Q: How can a nanobody cover greasy side chains while satisfying the charged groups and exposed backbone beside them? That is the problem at this site on a bacterial growth inhibitor.

Target: MTSTVELGEVYVCVFPFTSGQAAKARPVLVLMDLGPDCLVCRITSVPHRGFLDLPVANWQEAGLEKPSTIRLSRLVTVEKPLLRLRIGRLAREDFDRVRALWNEKFRL

Starting nanobody: QVQLVESGGGVVQPGRSLRLSCAASGFTFSKSTVGWYRQAPGKQRELVASINSNGRVTNYADSVKGRFTISRDNSKNTMYLQMNSLKPEDTAVYYCAKIGHYDTNYFNYWGQGTQVTVSS

Folding the sequences together gives this model.
């Protein structure tokens, strides 16, 4: 059974090992359910102030362990099994800011 | 120093229950995602259950859904695993873990493990 993910959910994503590299866990924000795959963006604990970076105001409510930044410039499509643990969902205020920035900047 | 100490393992008959406890220290337990893993002989360590910092989000392996319940008491820095309707395939060493979220070469910090054996 393929699990459904929802826009705005936060997962810990584990990227598969490549030769010579240790696996790394990263929080990600779910942006789109693609069926067997999911579009996500990276969440980082390192402050970034680029035009596609958003501080998470309510990071603890979202399930994050420390102050965090959403990086909409760091998009990746992953297979759903790499979303190892659901840890929360963005608070409405934070999600609304993500939606607004996305709709402003991702015009074609 | 992160420390995780499991207790409550043992030998039980199929259909019985056990409750595992994990005492945590050396980190802010109330802000951390924590969980239980297990490793059976000849198998890789697998996630059994996890629980986020406020207890509102849990994850379970399909093989234990409906039988196992993870919980936490942040005031006691303790995590629990209630294991009901135990089956021989639940036999494993059970480890509690602090699950890392960020930029680390380590996913988890582990306890020493406690043996659970389910046999007739």
């Amino acid at each position: 059974m393929t699990s459904t993910v929802e826009l705005g959910e936060v997962y810990v994503c584990v990227f598969p090992f490549t030769s010579g590299q240790a696996a790394k866990a990263r929080p990600v924000l779910v942006l789109m359910d693609l069926g067997p795959d999911c579009l996500v963006c990276r969440i980082t604990s390192v402050p970034h102030r680029g035009f596609l970076d958003l501080p998470v105001a309510n990071w603890q409510e979202a399930g994050l362990e420390k102050p965090s930044t959403i990086r909409l410039s760091r998009l990746v499509t992953v297979e759903k099994p790499l979303l190892r643990l659901r840890i929360g969902r963005l608070a409405r205020e934070d999600f609304d800011r993500v939606r607004a920035l996305w709709n402003e900047k991702f015009r074609l | 120093q992160v420390q995780l100490v499991e207790s409550g393992g043992g030998v039980v008959q199929p259909g019985r229950s056990l409750r595992l406890s994990c005492a945590a220290s050396g980190f802010t337990f109330s802000k951390s995602t924590v969980g239980w893993y297990r490793q059976a002989p000849g198998k890789q360590r697998e996630l059994v259950a996890s629980i986020n910092s406020n207890g509102r989000v849990t994850n379970y392996a399909d093989s234990v859904k409906g039988r196992f319940t993870i919980s936490r008491d942040n005031s006691k820095n303790t995590m629990y695993l209630q294991m009901n309707s135990l089956k021989p395939e639940d036999t494993a060493v059970y480890y509690c873990a602090k699950i890392g979220h960020y930029d680390t070469n380590y996913f988890n910090y582990w306890g020493q493990g406690t043996q659970v054996t389910v046999s007739s």

A: It needs both shape and polarity to match. Every structure and binding outcome here is computed, not measured. Numbering runs sequentially along each chain, without an antibody scheme. Replacements are made in the incumbent, the best nanobody so far, and the contact partners named belong to the target.

Q: What about threonine in place of Ser50 and aspartate in place of Asn52?

A: In CDR2, Ser50 grazes target Leu85, and Asn52 hydrogen-bonds to the Ile87 backbone. Predicted affinity is lower. No reliable pose emerges, though aspartate may lack a needed hydrogen-bond donor.

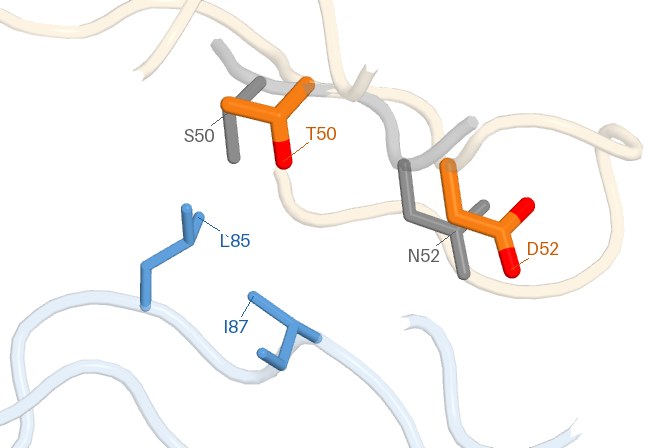
Asp52 and Thr50 with target Leu85 and Ile87; old side chains are gray, new ones orange and target residues blue. Only one of the repeated predictions is pictured each time, with dashes for its possible hydrogen bonds; the text counts only contacts that most of the models share.

Q: Isoleucine in place of Asn59 and glutamate in place of Tyr102?

A: Asn59 bonds to target Arg86's backbone, while Tyr102, in CDR3, lies against Pro27 and nearby loops and bonds to Ser68. The predicted loss is large. Without a dependable pose, broken hydrogen bonds are only a plausible cause.

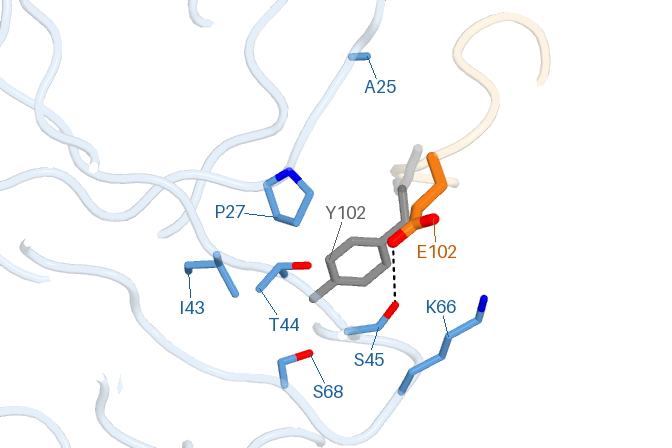
Glu102 with target Pro27, Lys66 and Ser68.

Q: Isoleucine in place of Val57, threonine in place of Lys98 and valine in place of Ile99?

A: Val57 touches target Arg86 and Ile87, Lys98 forms a salt bridge with Glu65, and Ile99 meets Leu85. The calculation disfavors this trial. Its pose is uncertain, but removing the charge pair may contribute.

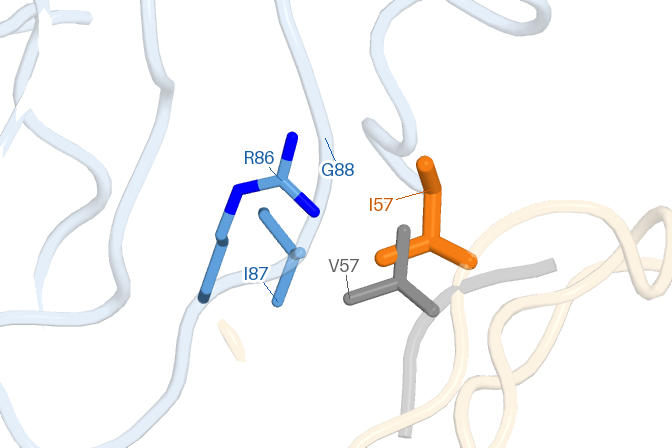
Ile57 with target Arg86, Ile87 and Gly88.

Q: Tyrosine in place of both His101 and Asp103?

A: His101 touches target Val12, Glu65 and Ile87; Asp103 pairs backbones with Ala25. Predicted affinity is about unchanged, and the incumbent stays. Tyr101 bonds to Gly63's backbone and Tyr103 to Arg26, perhaps merely offsetting lost contacts.

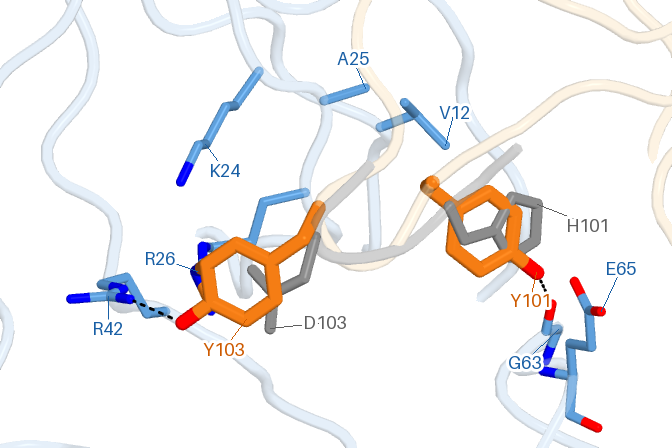
Tyr101 and Tyr103 with target Arg26 and Gly63.

Q: Tryptophan in place of Val57, phenylalanine in place of His101 and asparagine in place of Tyr102?

A: The originals reach target Ile87, Glu65 and Ser68, among others. This is expected to be a weaker binder. Trp57 extends to Gly88 and Arg89, but Asn102 gives up tyrosine's contacts, possibly the greater cost.

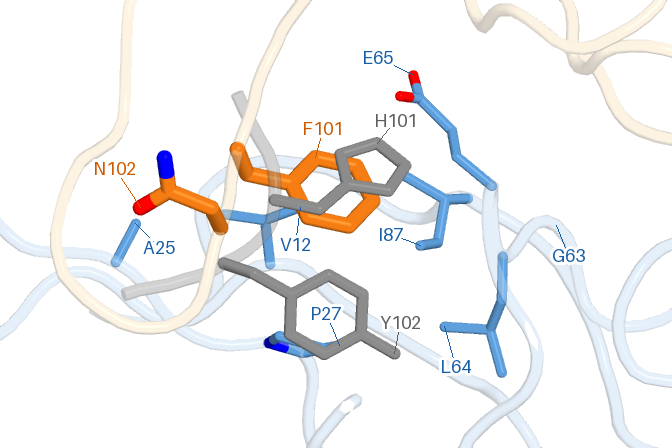
Phe101 and Asn102 with target Val12, Pro27 and Ile87.

Q: Arginine in place of Ile99 and aspartate in place of His101?

A: Ile99 covers target Leu85, and His101 touches Val12, Ile87 and Glu65. Predicted affinity is far lower. No pose is trustworthy, but charges probably suit this largely hydrophobic patch poorly.

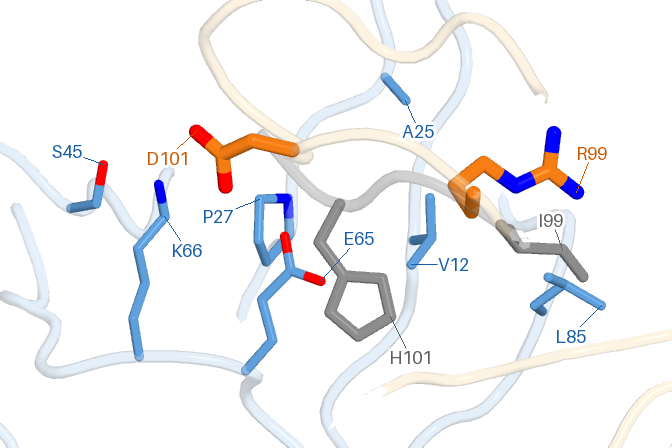
Asp101 and Arg99, laid onto the earlier pose, with target Val12, Glu65 and Leu85.

Q: Proline in place of Tyr102, aspartate in place of Asn105 and isoleucine in place of Phe107?

A: Tyr102 bonds to target Ser68, Asn105 skims Ala22 and Ala23, and Phe107 has no steady partner. The trial is strongly disfavored. Its pose is unresolved; proline might distort CDR3.

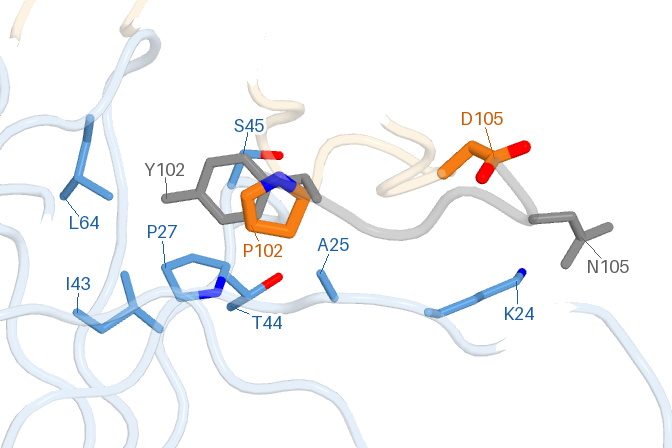
Pro102 and Asp105 with target Lys24, Pro27 and Ser45.

Q: Asparagine in place of Ser53, tryptophan in place of Gly100 and glutamine in place of Tyr102?

A: Ser53 lacks a steady partner, Gly100 grazes target Val12 and Ala25, and Tyr102 bonds to Ser68. Predicted affinity is higher, making this the incumbent. Asn53 bonds to the Gln60 and Leu64 backbones, and Trp100 covers Val12, Pro27 and Ile87. Gln102 keeps the Ser68 bond and adds bonds to the Glu65 and Lys66 backbones. Hydrophobic burial and backbone recognition may both help, though no replacement is isolated.

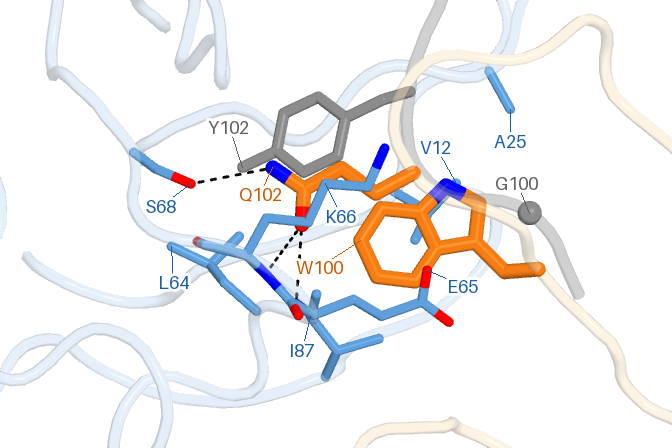
Gln102 and Trp100 with target Val12, Glu65, Ser68 and Ile87.

Q: Isoleucine in place of both Ser30 and Thr33, with aspartate in place of Asn53?

A: In CDR1, Ser30 brushes target Gln60, and Thr33 brushes Glu65, Leu85 and Ile87; Asn53 holds its backbone bonds. A large predicted loss follows. The pose is unclear, but aspartate's inability to donate to carbonyls may matter.

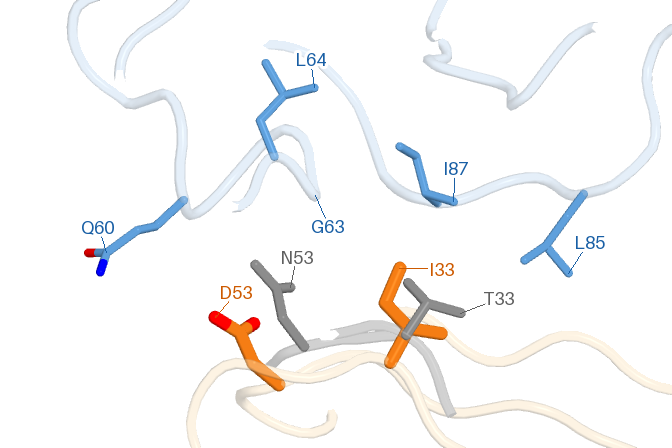
Ile33 and Asp53 with target Gln60, Leu64 and Ile87.

Q: Arginine in place of Lys98 and tryptophan in place of Gln102?

A: Lys98 pairs with target Glu65, and Gln102 bonds to that same loop. Predicted affinity is lower. Arg98 scarcely reaches Glu65, while Trp102 packs broadly without hydrogen bonds, suggesting that bulk cannot replace well-placed polar groups here.

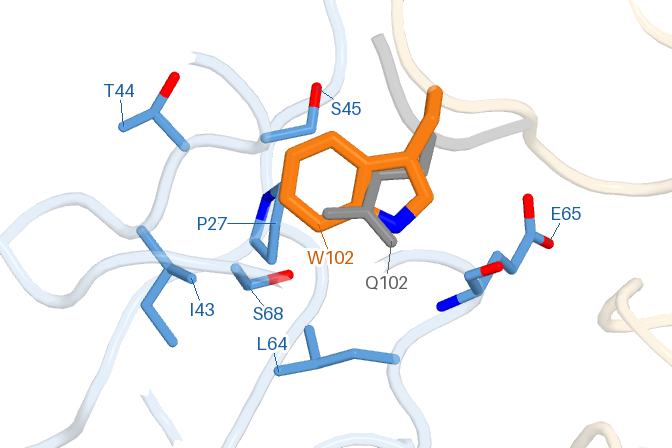
Trp102 with target Pro27, Glu65 and Ser68.

Q: Tyrosine in place of Thr33, arginine in place of Ser50 and isoleucine in place of Thr104?

A: Thr33 and Ser50 lightly touch target Leu85, and Thr104 skims Ala25 and Arg26. This is expected to be a much weaker binder. No convincing pose appears, so crowding near Leu85 remains a guess.

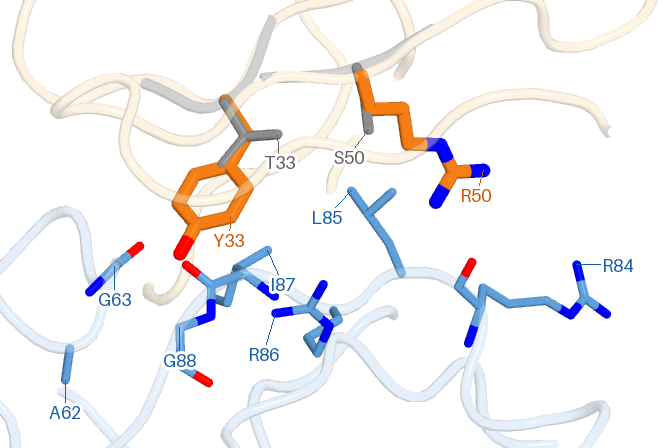
Tyr33 and Arg50, laid onto the earlier pose, with target Leu85 and Ile87.

Q: Threonine in place of Val57 and leucine in place of Ile99?

A: Val57 rests on target Arg86 and Ile87, while Ile99 now hardly reaches Leu85. The calculation favors the pair, and both carry forward. Thr57 adds Gly88, Leu99 settles against Leu85, and the nanobody's Thr58 and Asn59 gain bonds to Arg86. Small shape changes seem to seat this strand better.

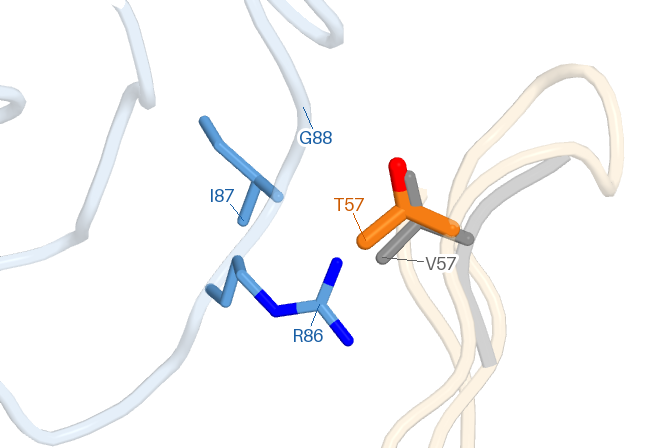
Thr57 with target Arg86, Ile87 and Gly88.

Q: Arginine in place of Asn54, phenylalanine in place of Leu99 and methionine in place of Asn105?

A: Asn54 grazes target Gln60 and Glu61, Leu99 covers Leu85, and Asn105 skims Lys24. Predicted affinity is far lower. Arg54 packs more closely and Phe99 retains Leu85, although the nanobody's Asn59 loses an Arg86 bond. The contacts do not explain so large a drop.

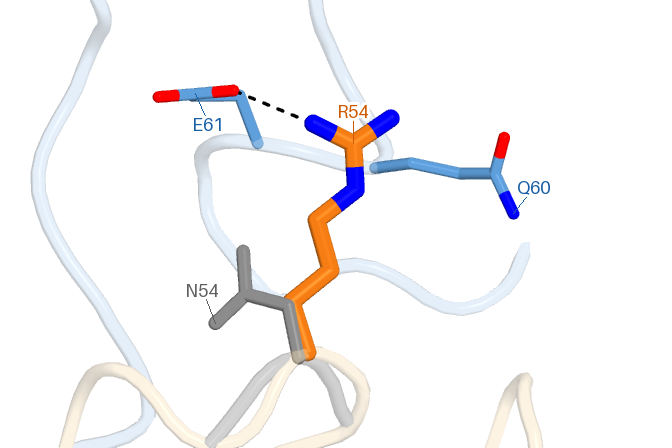
Arg54 with target Gln60 and Glu61.

Q: Glutamine in place of Thr57, arginine in place of Thr104 and phenylalanine in place of Tyr106?

A: Thr57 lies along target Arg86 to Gly88, Thr104 has no steady partner, and Tyr106 touches Ala25. The result is a predicted loss. Gln57 bonds to Arg86 and Phe106 adds Val12, so the cause is unclear.

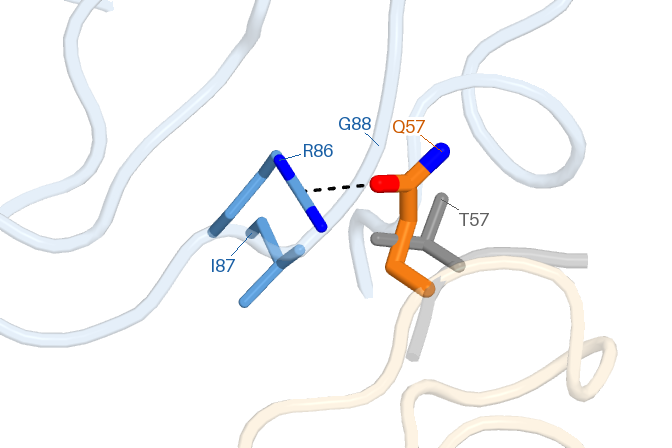
Gln57 with target Arg86, Ile87 and Gly88.

Q: Isoleucine in place of Thr33, aspartate in place of Ser50 and phenylalanine in place of Trp100?

A: Thr33 now contacts target Leu85 and Ile87, Ser50 grazes Leu85, and Trp100 spans the hydrophobic patch. The calculation strongly disfavors this. Phe100 misses Pro27 and Ile87, and the nanobody's Lys98 loses its salt bridge; either could contribute.

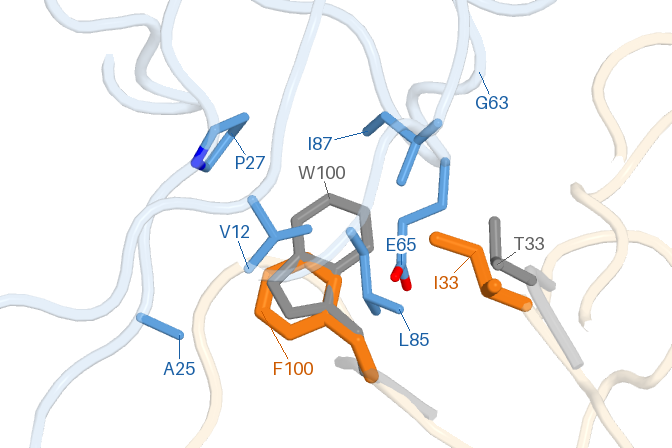
Phe100 and Ile33 with target Val12, Pro27 and Ile87.

Q: Leucine in place of Asn53 and aspartate in place of Gln102?

A: Both amides bond to target backbone, at Gln60 and at Glu65 and Lys66 respectively. The predicted loss is large. Leu53 only packs, and Asp102 makes just glancing contact, consistent with these sites needing hydrogen-bond donors.

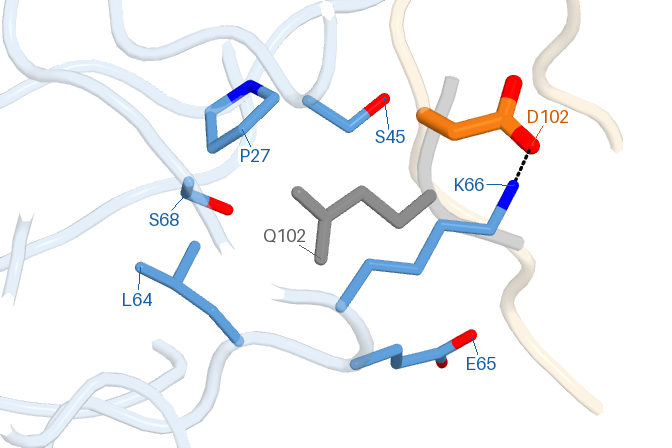
Asp102 with target Glu65, Lys66 and Ser68.

Q: Leucine in place of Lys31, threonine in place of His101 and glycine in place of Asp103?

A: Lys31 brushes target Gln60 and Glu65, His101 now only skims Glu65, and Asp103 bonds to Ser45. This is expected to be a stronger binder and becomes the incumbent. Leu31 rests against Gln60, while Thr101 and Gly103 touch little. Added packing or a more relaxed loop may outweigh the lost bonds.

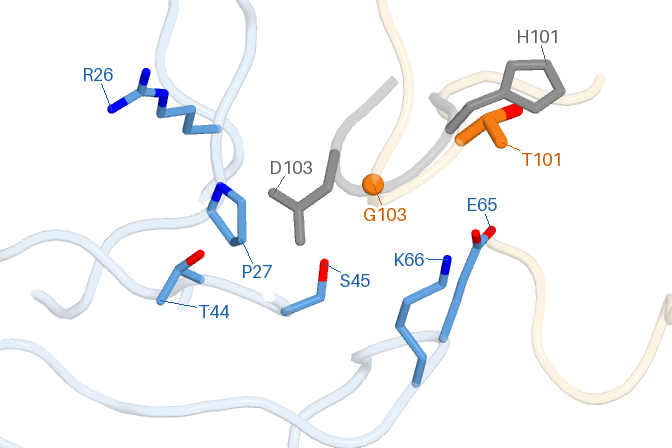
Gly103 and Thr101 with target Ser45, Glu65 and Lys66.

Q: Arginine in place of Thr33, glutamine in place of Asn59 and glycine in place of Leu99?

A: All three originals engage the target strand from Leu85 to Ile87. Predicted affinity falls sharply. Arg33 bonds to Ile87's backbone, but the nanobody's Asn52 loses its bond there, and Gln59 and Gly99 lack steady contacts. The grip on the strand probably loosens.

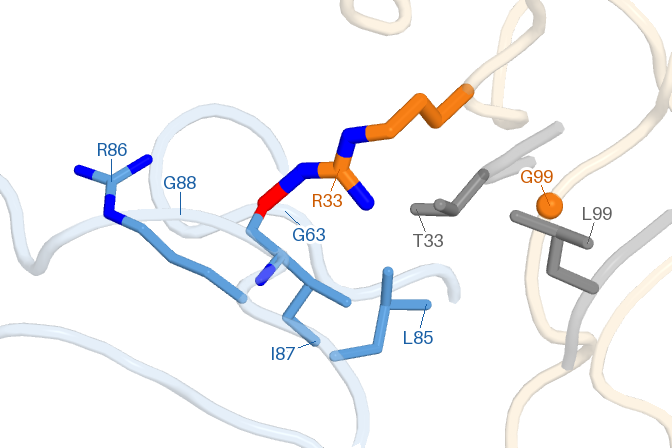
Arg33 and Gly99 with target Leu85, Arg86 and Ile87.

Q: Serine in place of Asn53, valine in place of Trp100 and arginine in place of Thr101?

A: Asn53 bonds to target Gln60, Trp100 covers the hydrophobic patch, and Thr101 grazes Glu65. The trial is heavily disfavored. The pose shifts: Arg101 meets Pro27, Ser53 loses the bond, and Val100 seems too short to reach the patch.

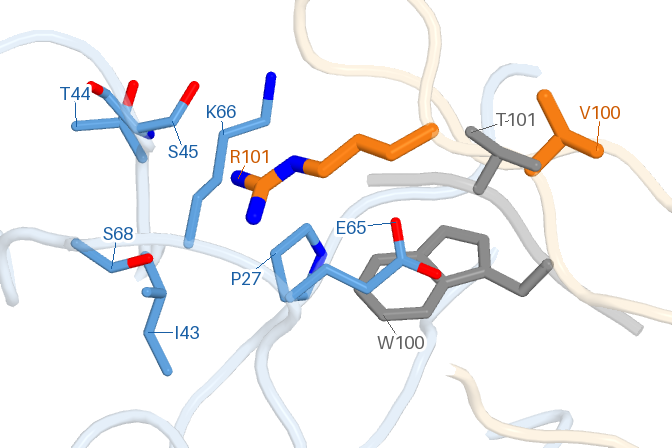
Arg101 and Val100 with target Pro27, Ser45 and Glu65.

Q: Which design is best overall?

A: The incumbent with Leu31, Asn53, Thr57, Leu99, Trp100, Thr101, Gln102 and Gly103. Its predicted affinity is far higher than the starting design's, and its interface is confidently modelled.

Final nanobody: QVQLVESGGGVVQPGRSLRLSCAASGFTFSLSTVGWYRQAPGKQRELVASINNNGRTTNYADSVKGRFTISRDNSKNTMYLQMNSLKPEDTAVYYCAKLWTQGTNYFNYWGQGTQVTVSS

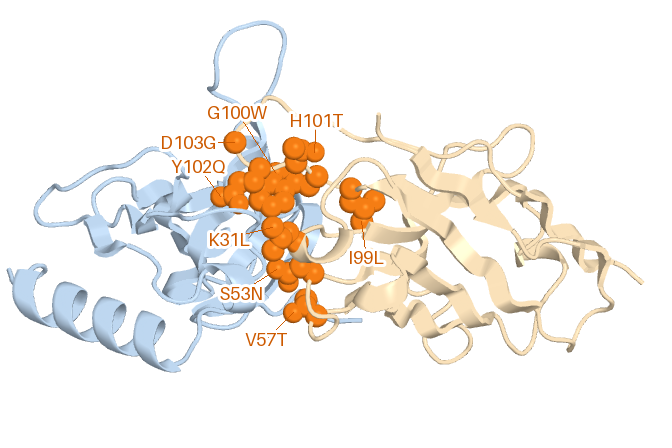
The final complex, with the target pale blue, the nanobody pale orange and side chains that differ from the start as orange spheres.

Q: What does this target want from a binder?

A: The predictions favor three features, with the caveat that replacements always come in groups. One is a large aromatic, Trp100, over target Val12, Pro27 and Ile87. Another is neutral amides that hydrogen-bond to target backbone: the nanobody's Asn52, Asn53, Asn59 and Gln102. The third is modestly sized side chains, Thr33, Thr57 and Leu99, along the target strand from Leu85 to Gly88. In support, Lys98 pairs with target Glu65, and Leu31 rests on target Gln60.

The predictions disfavor designs that turn those amides into acids, shrink Trp100, or enlarge nanobody positions 33, 50 and 57. Extra contacts alone are a poor guide to predicted affinity.